# Nanobody variants against UPF0250 protein EV695_4011

The target is the bacterial UPF0250 protein EV695_4011.

Target sequence: MTVQDEETLIEFPCEFPVKVMGAAIPEFHSAVDKIVKTHDPEYNPDQTKQNTSKTGKYVSLTLTIHAKDKPQLDALYQDLTNHELVVWAL

Starting nanobody, numbered sequentially rather than by an antibody scheme: QLQLVESGGGLVQAGGSMRLSCAASGFSSNDAMGWHRQAPGKQRELVAKISPKLTLYDDSVKGRFTISRDNTKNTVYLQMNSLKVEDTAVYYCAAQAMLRYYDSLYWGQGTQVTVSS

In silico complex, binder last:
Amino acid sequence: MTVQDEETLIEFPCEFPVKVMGAAIPEFHSAVDKIVKTHDPEYNPDQTKQNTSKTGKYVSLTLTIHAKDKPQLDALYQDLTNHELVVWAL
Amino acid sequence: QLQLVESGGGLVQAGGSMRLSCAASGFSSNDAMGWHRQAPGKQRELVAKISPKLTLYDDSVKGRFTISRDNTKNTVYLQMNSLKVEDTAVYYCAAQAMLRYYDSLYWGQGTQVTVSS
């Protein structure tokens, strides 16, 4: 498997699922929404699904992103993973 | 070939110190990396995370544990000081291959840390 094979697996534009995990506090959801809106002006938060861990310590958000190209998607992932409330962006 | 190999675990007395290492083959300095731990009968939980712009610690280890990265050796460390019996767990290195594999979090096999009173 080569880097080119992996790059051809995503055909833009597309709706792309992004999973973001972080602390189960209200500020997490609002921080994620703000970052996403910066990169995807068509973002609809009503499509976002939320799951809380069994302990309630963490929450994950599954976002539906209108991804137009790889640079946009990459920038979104970088901003998410560099936010202090985000543990992982997948 | 992406691979994470932990080392440095073992038996230590409470109040002691230990340093864990994670050799991170195939990952880059821009990749987010971290440590999780799993105590017997408990869920795996975050200990620390490092990325180019930030470090994060679980509240239970703040002030006692330090995550660091040596990019020349492609290795991530967890320095653990003032160890408590409650820190006993299997410690796992975790990493994300940023911008190459969006939906994958990679794990090592784990290293046992046992803190005796």

Every structure and binding effect described here is computed, not measured.

## 1. D to N at position 103

Consider D to N at position 103 in CDR3, which is predicted to improve binding. The aspartate only grazes target L90, whereas the asparagine rests against it and hydrogen-bonds to the backbone of target P17 and L90. An amide can donate hydrogen bonds and carries no charge, which may suit this spot. This variant becomes the parent sequence.

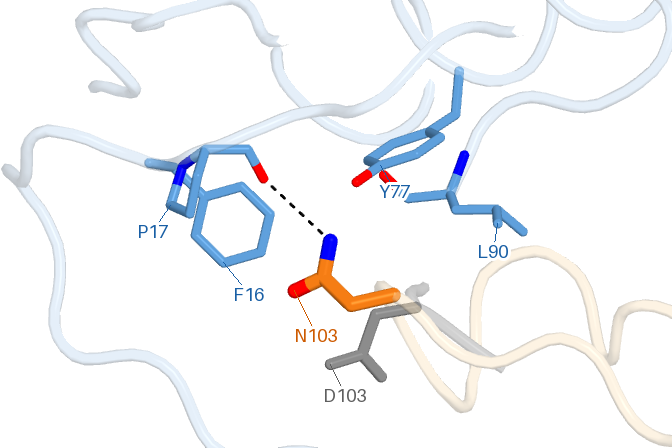
D to N at position 103, with the old side chain gray, the new one orange, and target F16, P17, Y77 and L90 blue. In every panel, a dashed line is a polar contact in that particular model; the text counts only contacts that most of the models share.

## 2. R to P at position 100

Incorporating R to P at position 100 in CDR3 is expected to reduce affinity. Arginine lies against target E7, while proline only brushes E7 and T8, and binder Q96 loses contact with target L90. Removing a positive charge beside a glutamate may be the cost, and proline also restricts the backbone. The parent sequence stays.

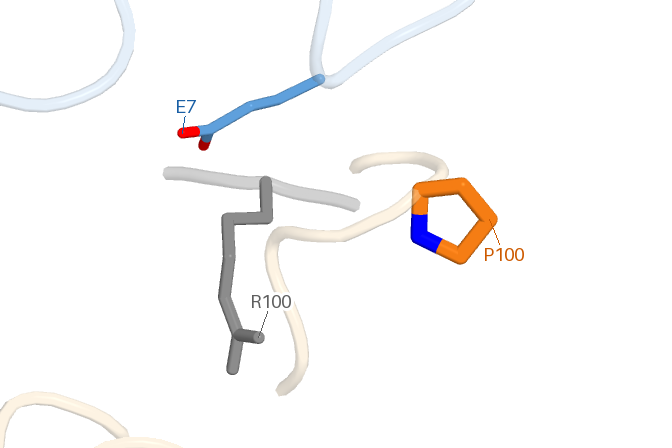
R to P at position 100 beside target E7, with the old binder overlaid on the new pose.

## 3. R to Q at position 100

With R to Q at position 100 applied, predicted binding is reduced. Glutamine hardly reaches target E7 and T8, binder Y101 leaves E7, and binder Y102 loses its hydrogen bond to target K70. Since a flexible residue also falls short, arginine's length or charge probably matters, and it is kept.

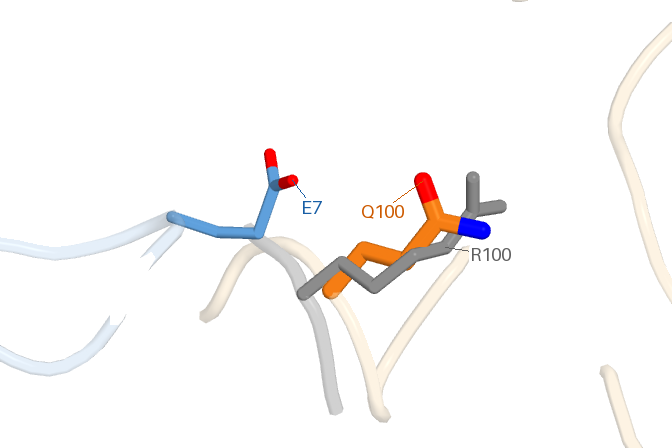
R to Q at position 100 beside target E7.

## 4. Y to P at position 102

Modelled binding after Y to P at position 102 in CDR3 is about the same. The tyrosine contacts target T8, I10, F16, L73 and Y77 and hydrogen-bonds to K70 and D74, while proline makes no lasting contact. Binder Y101, however, picks up target I10, F16 and K70, so the neighboring ring may compensate. The change is not carried forward.

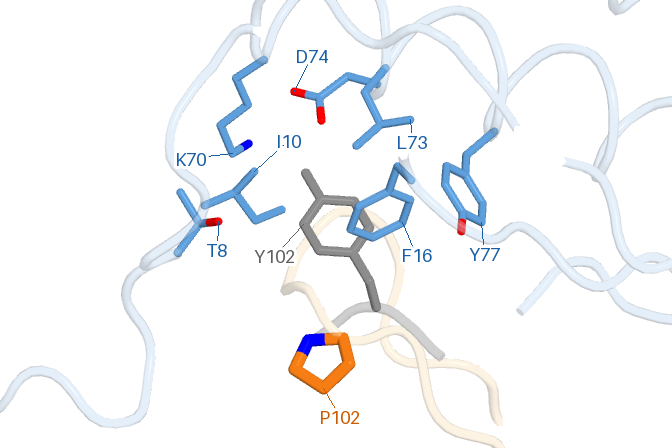
Y to P at position 102 with target T8, I10, F16, K70, L73, D74 and Y77.

## 5. K to Y at position 49

The binder bearing K to Y at position 49 in CDR2 is predicted to engage the target far less tightly than the parent sequence does. Lysine hydrogen-bonds to the backbone of target T81, V86 and V87 and to the T81 side chain. With tyrosine, the complex cannot be modelled reliably. One hydroxyl probably cannot replace an ammonium group that donates several bonds, and lysine stays.

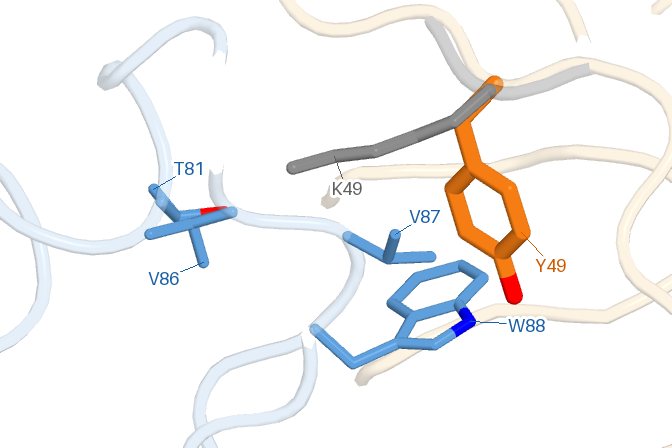
K to Y at position 49, overlaid on the earlier pose, with target T81, V86, V87 and W88.

## 6. M to V at position 98

Consider M to V at position 98 in CDR3, which worsens computed binding. Both residues touch target Y77 and T81, but with valine, binder N103 loses its hydrogen bonds to the backbone of target P17 and L90. The shorter, branched side chain may shift the loop. Methionine is retained.

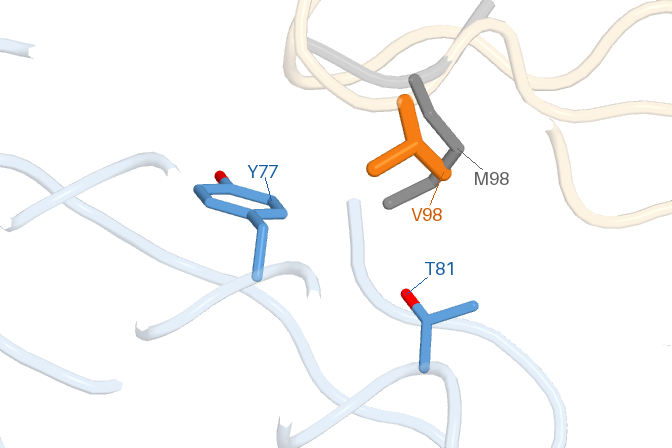
M to V at position 98 with target Y77 and T81.

## 7. K to F at position 49

Incorporating K to F at position 49 is predicted to reduce affinity sharply, and no dependable binding pose emerges. A phenyl ring has no donor for the target backbone at T81, V86 and V87, which likely explains the loss. The change is dropped.

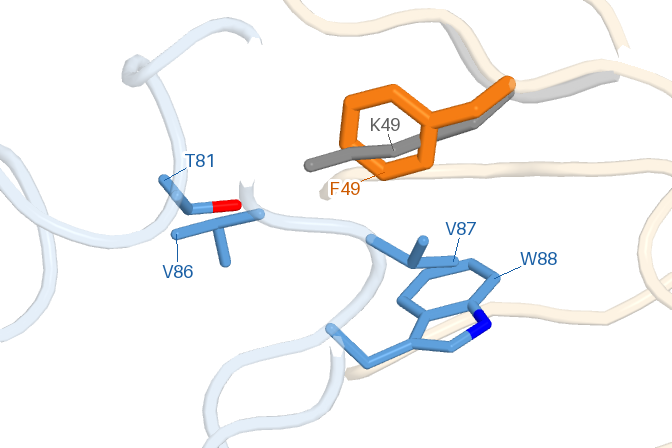
K to F at position 49, overlaid on the earlier pose, with target T81, V86, V87 and W88.

## 8. A to F at position 94

With A to F at position 94 applied, at the base of CDR3, modelled binding is reduced. Alanine sits against target W88, but phenylalanine holds no steady contact, and binder H36 loses its hydrogen bond to that tryptophan. There seems to be too little room for another ring, and alanine stays.

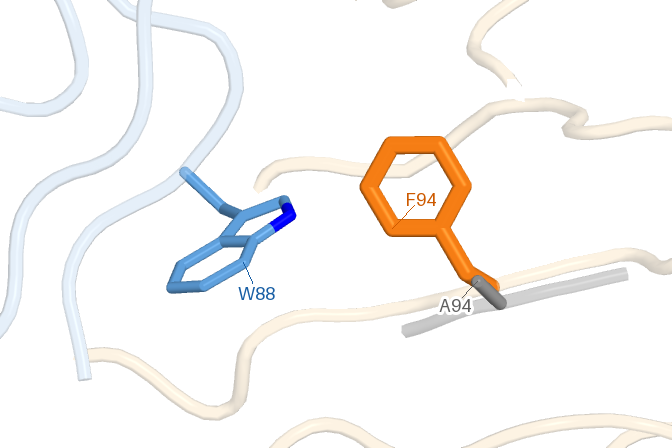
A to F at position 94 beside target W88.

## 9. R to Y at position 100

Predicted binding after R to Y at position 100 is weaker. Tyrosine only skims target E7, and the backbone of binder L99 loses its hydrogen bond to target K70. Bulk alone apparently does not substitute for arginine. The parent sequence is unchanged.

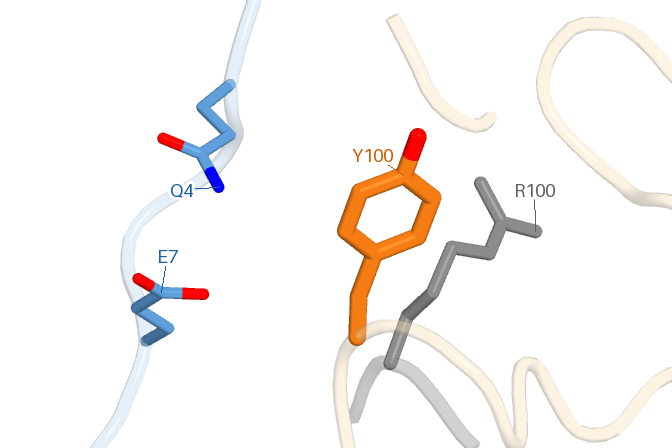
R to Y at position 100 with target Q4 and E7.

## 10. R to H at position 100

The binder bearing R to H at position 100 is expected to engage the target less tightly than the parent sequence does. Contact with target E7 disappears both here and at binder Y101. Histidine is shorter and mostly neutral, consistent with a preference for a long, positive side chain. Arginine remains.

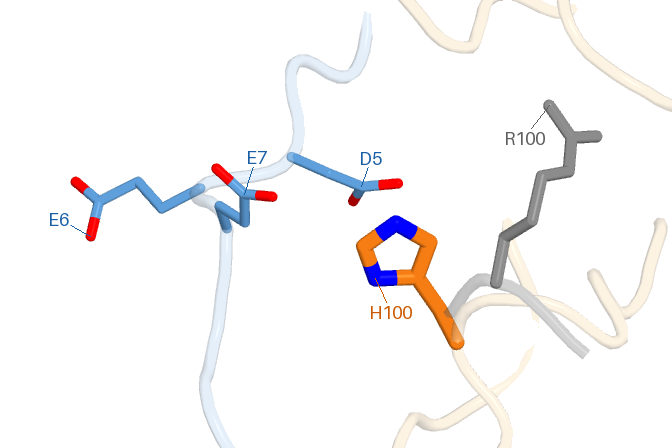
R to H at position 100 with target D5, E6 and E7.

## 11. K to N at position 49

Consider K to N at position 49, which greatly worsens predicted binding and leaves the binder's placement uncertain. Asparagine can donate hydrogen bonds, but probably lacks the reach and charge to bridge the target backbone at T81, V86 and V87. Crowding alone is therefore unlikely to explain the losses at this position. Lysine is kept.

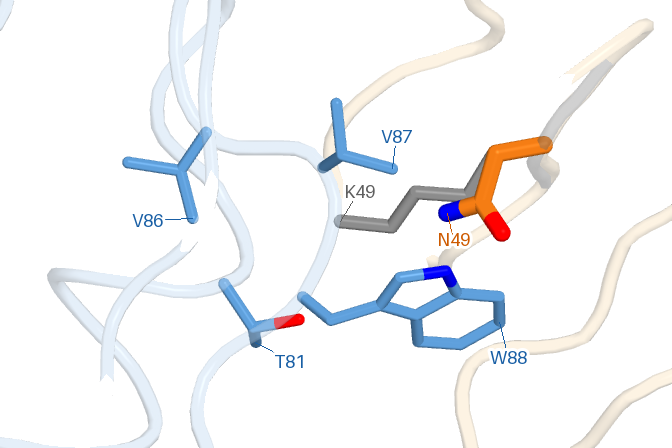
K to N at position 49, overlaid on the earlier pose, with target T81, V86, V87 and W88.

## 12. K to G at position 53

Incorporating K to G at position 53 in CDR2 leaves predicted affinity about the same. Glycine gives up lysine's contact with target N82, and binder S51 loses its hydrogen bond to that residue. These contacts seem to contribute little on balance. The parent sequence stands.

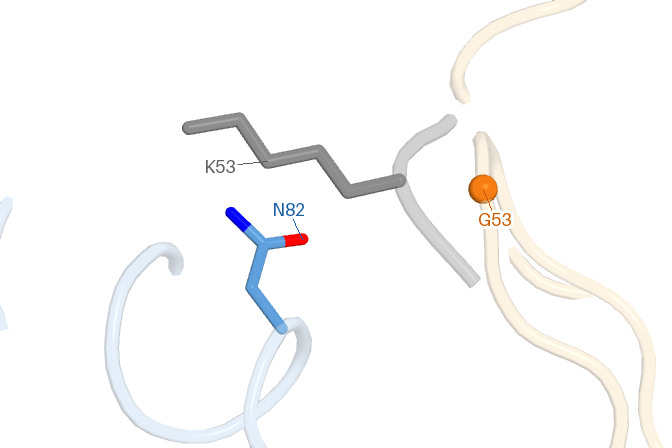
K to G at position 53 beside target N82.

## 13. L to S at position 54

With L to S at position 54 applied in CDR2, computed binding is enhanced. Leucine lies across target N82, H83 and E84. Serine keeps the E84 contact and hydrogen-bonds to the N82 backbone. Binder S51 gains a bond to the target T81 backbone, although binder K49 loses those to the T81 side chain and V87 backbone. A small hydroxyl plausibly suits this polar surface better than a hydrocarbon. The change joins N103 in the parent sequence.

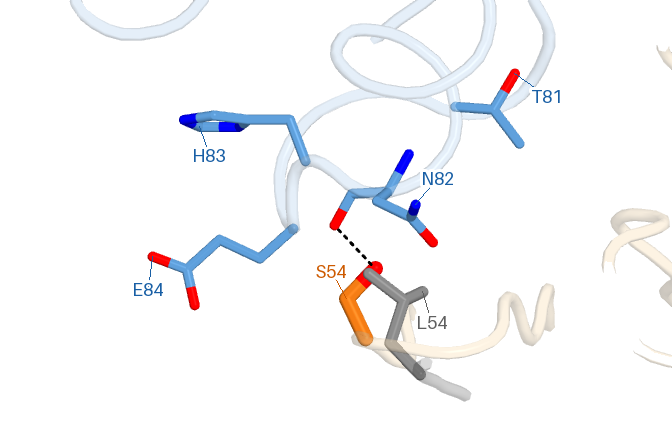
L to S at position 54 with target T81, N82, H83 and E84.

## 14. D to M at position 58

Binding after D to M at position 58 in CDR2 is predicted to be weaker. Aspartate forms a salt bridge with target K57 and a hydrogen bond with target Y58. Uncharged methionine makes neither and finds no stable contact in exchange, which probably accounts for the decline. Aspartate stays.

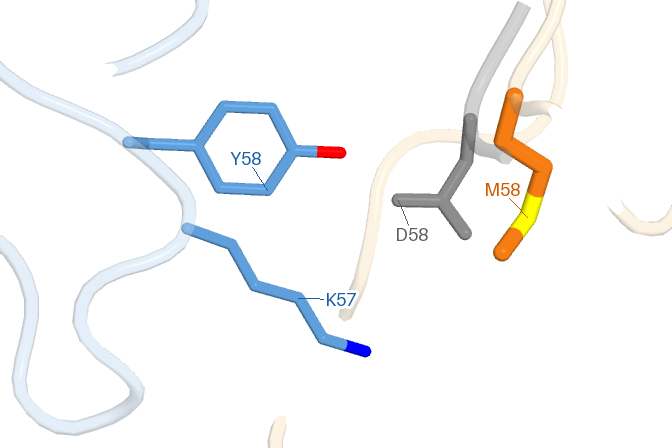
D to M at position 58 with target K57 and Y58.

## 15. L to T at position 105

The binder bearing L to T at position 105 in CDR3 is modelled as engaging the target far less tightly than the parent sequence does. Leucine presses against target W88, whereas threonine only grazes L90. Binder H36 gains packing with W88, but binder A32, Q96 and Y102 lose target W88, L90 and F16, respectively. The smaller, more polar residue appears to loosen a hydrophobic cluster and is not adopted.

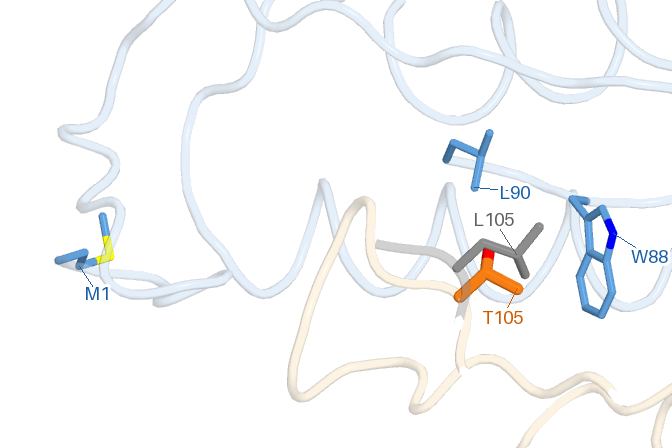
L to T at position 105 with target M1, W88 and L90.

## 16. G to S at position 34

Consider G to S at position 34 in CDR1, which is expected to worsen binding. Glycine lies just within reach of target W88. Serine makes no persistent contact, and W88 loses its packing with binder A32 and its hydrogen bond with binder H36. Despite new contacts elsewhere, even a small side chain may unseat the tryptophan. Glycine is retained.

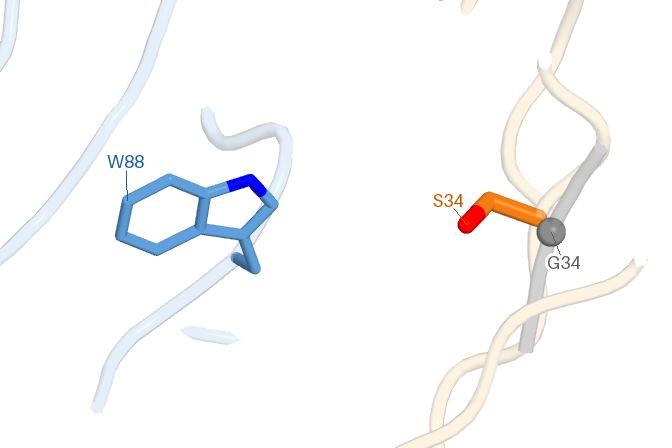
G to S at position 34 beside target W88.

## 17. Y to F at position 106

Incorporating Y to F at position 106 in CDR3 is predicted to boost affinity. Tyrosine only brushes target Q4 and D5, and phenylalanine, which lacks the hydroxyl, has no regular target partner. The contacts do not explain the gain. The change joins S54 and N103 in the parent sequence.

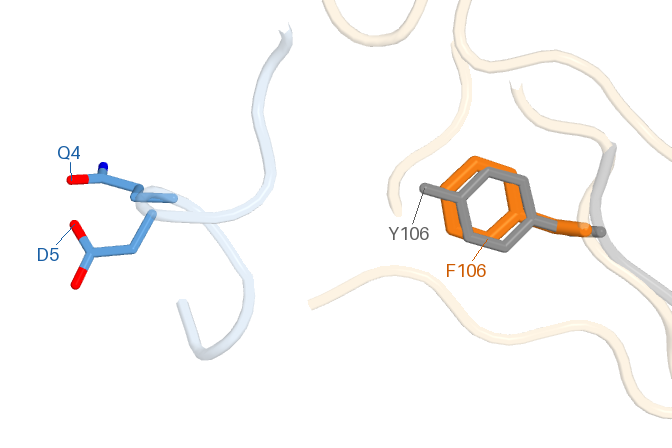
Y to F at position 106 with target Q4 and D5.

## 18. N to A at position 103

With N to A at position 103 applied, predicted binding is enhanced. In the current parent sequence, asparagine has only marginal contact with target T8 and L90. Alanine nestles against target Y77 and L90, suggesting that a methyl group suits this nonpolar patch. Elsewhere, binder N30 gains contact with target Q78 as binder M98 loses it. Alanine is carried forward.

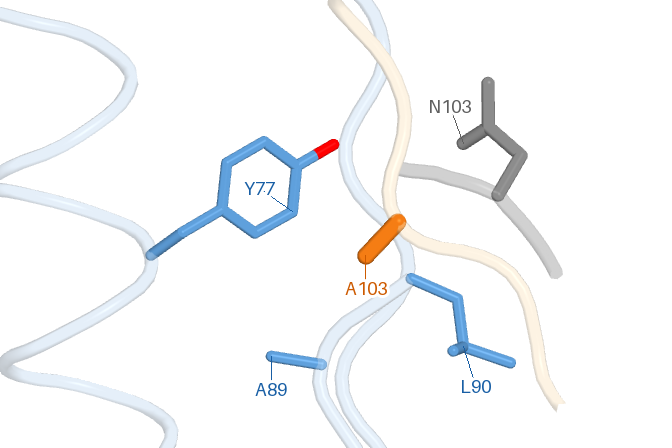
N to A at position 103 with target Y77, A89 and L90, the old binder overlaid on the new pose.

## The best design

Variant 18 is the best overall, with predicted binding far better than that of the starting nanobody. Its net changes are L to S at position 54, D to A at position 103 and Y to F at position 106, and its interface is modelled with confidence.

Final sequence: QLQLVESGGGLVQAGGSMRLSCAASGFSSNDAMGWHRQAPGKQRELVAKISPKSTLYDDSVKGRFTISRDNTKNTVYLQMNSLKVEDTAVYYCAAQAMLRYYASLFWGQGTQVTVSS

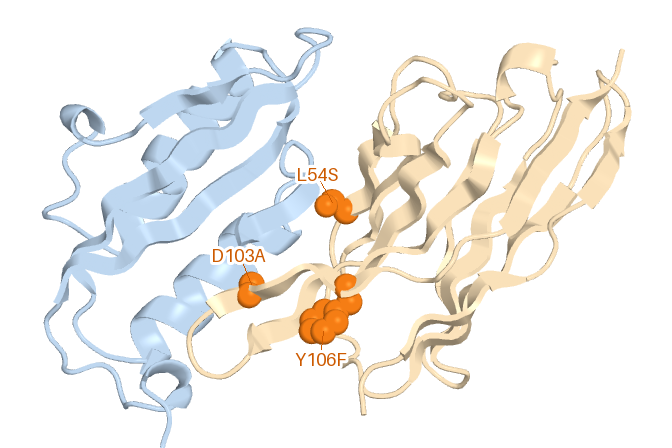
The whole final complex, with the target pale blue, the binder pale orange and the side chains that differ from the start as orange spheres.

## What this target wants from a binder

The predictions favor a close, largely nonpolar fit around target W88 and L90. Binder L105 supplies hydrophobic bulk, while G34 and A94 appear to leave room for the tryptophan. At binder position 103, a small neutral residue does best, with alanine meeting target Y77 and L90. Methionine is preferred to valine at position 98.

The favored polar residues on the binder are K49 for the target backbone around T81 and V86, S54 beside target N82, D58 opposite target K57, and R100 near target E7. Binder position 53 tolerates glycine and position 102 tolerates proline, the latter perhaps because binder Y101 covers the same patch. Phenylalanine is favored at position 106 for reasons that remain unclear.

The changes most worth avoiding, by these predictions, are replacing binder K49 and putting a small polar residue in place of L105. Enlarging G34 or A94, or exchanging D58 or R100 for a neutral residue, also lowers predicted binding.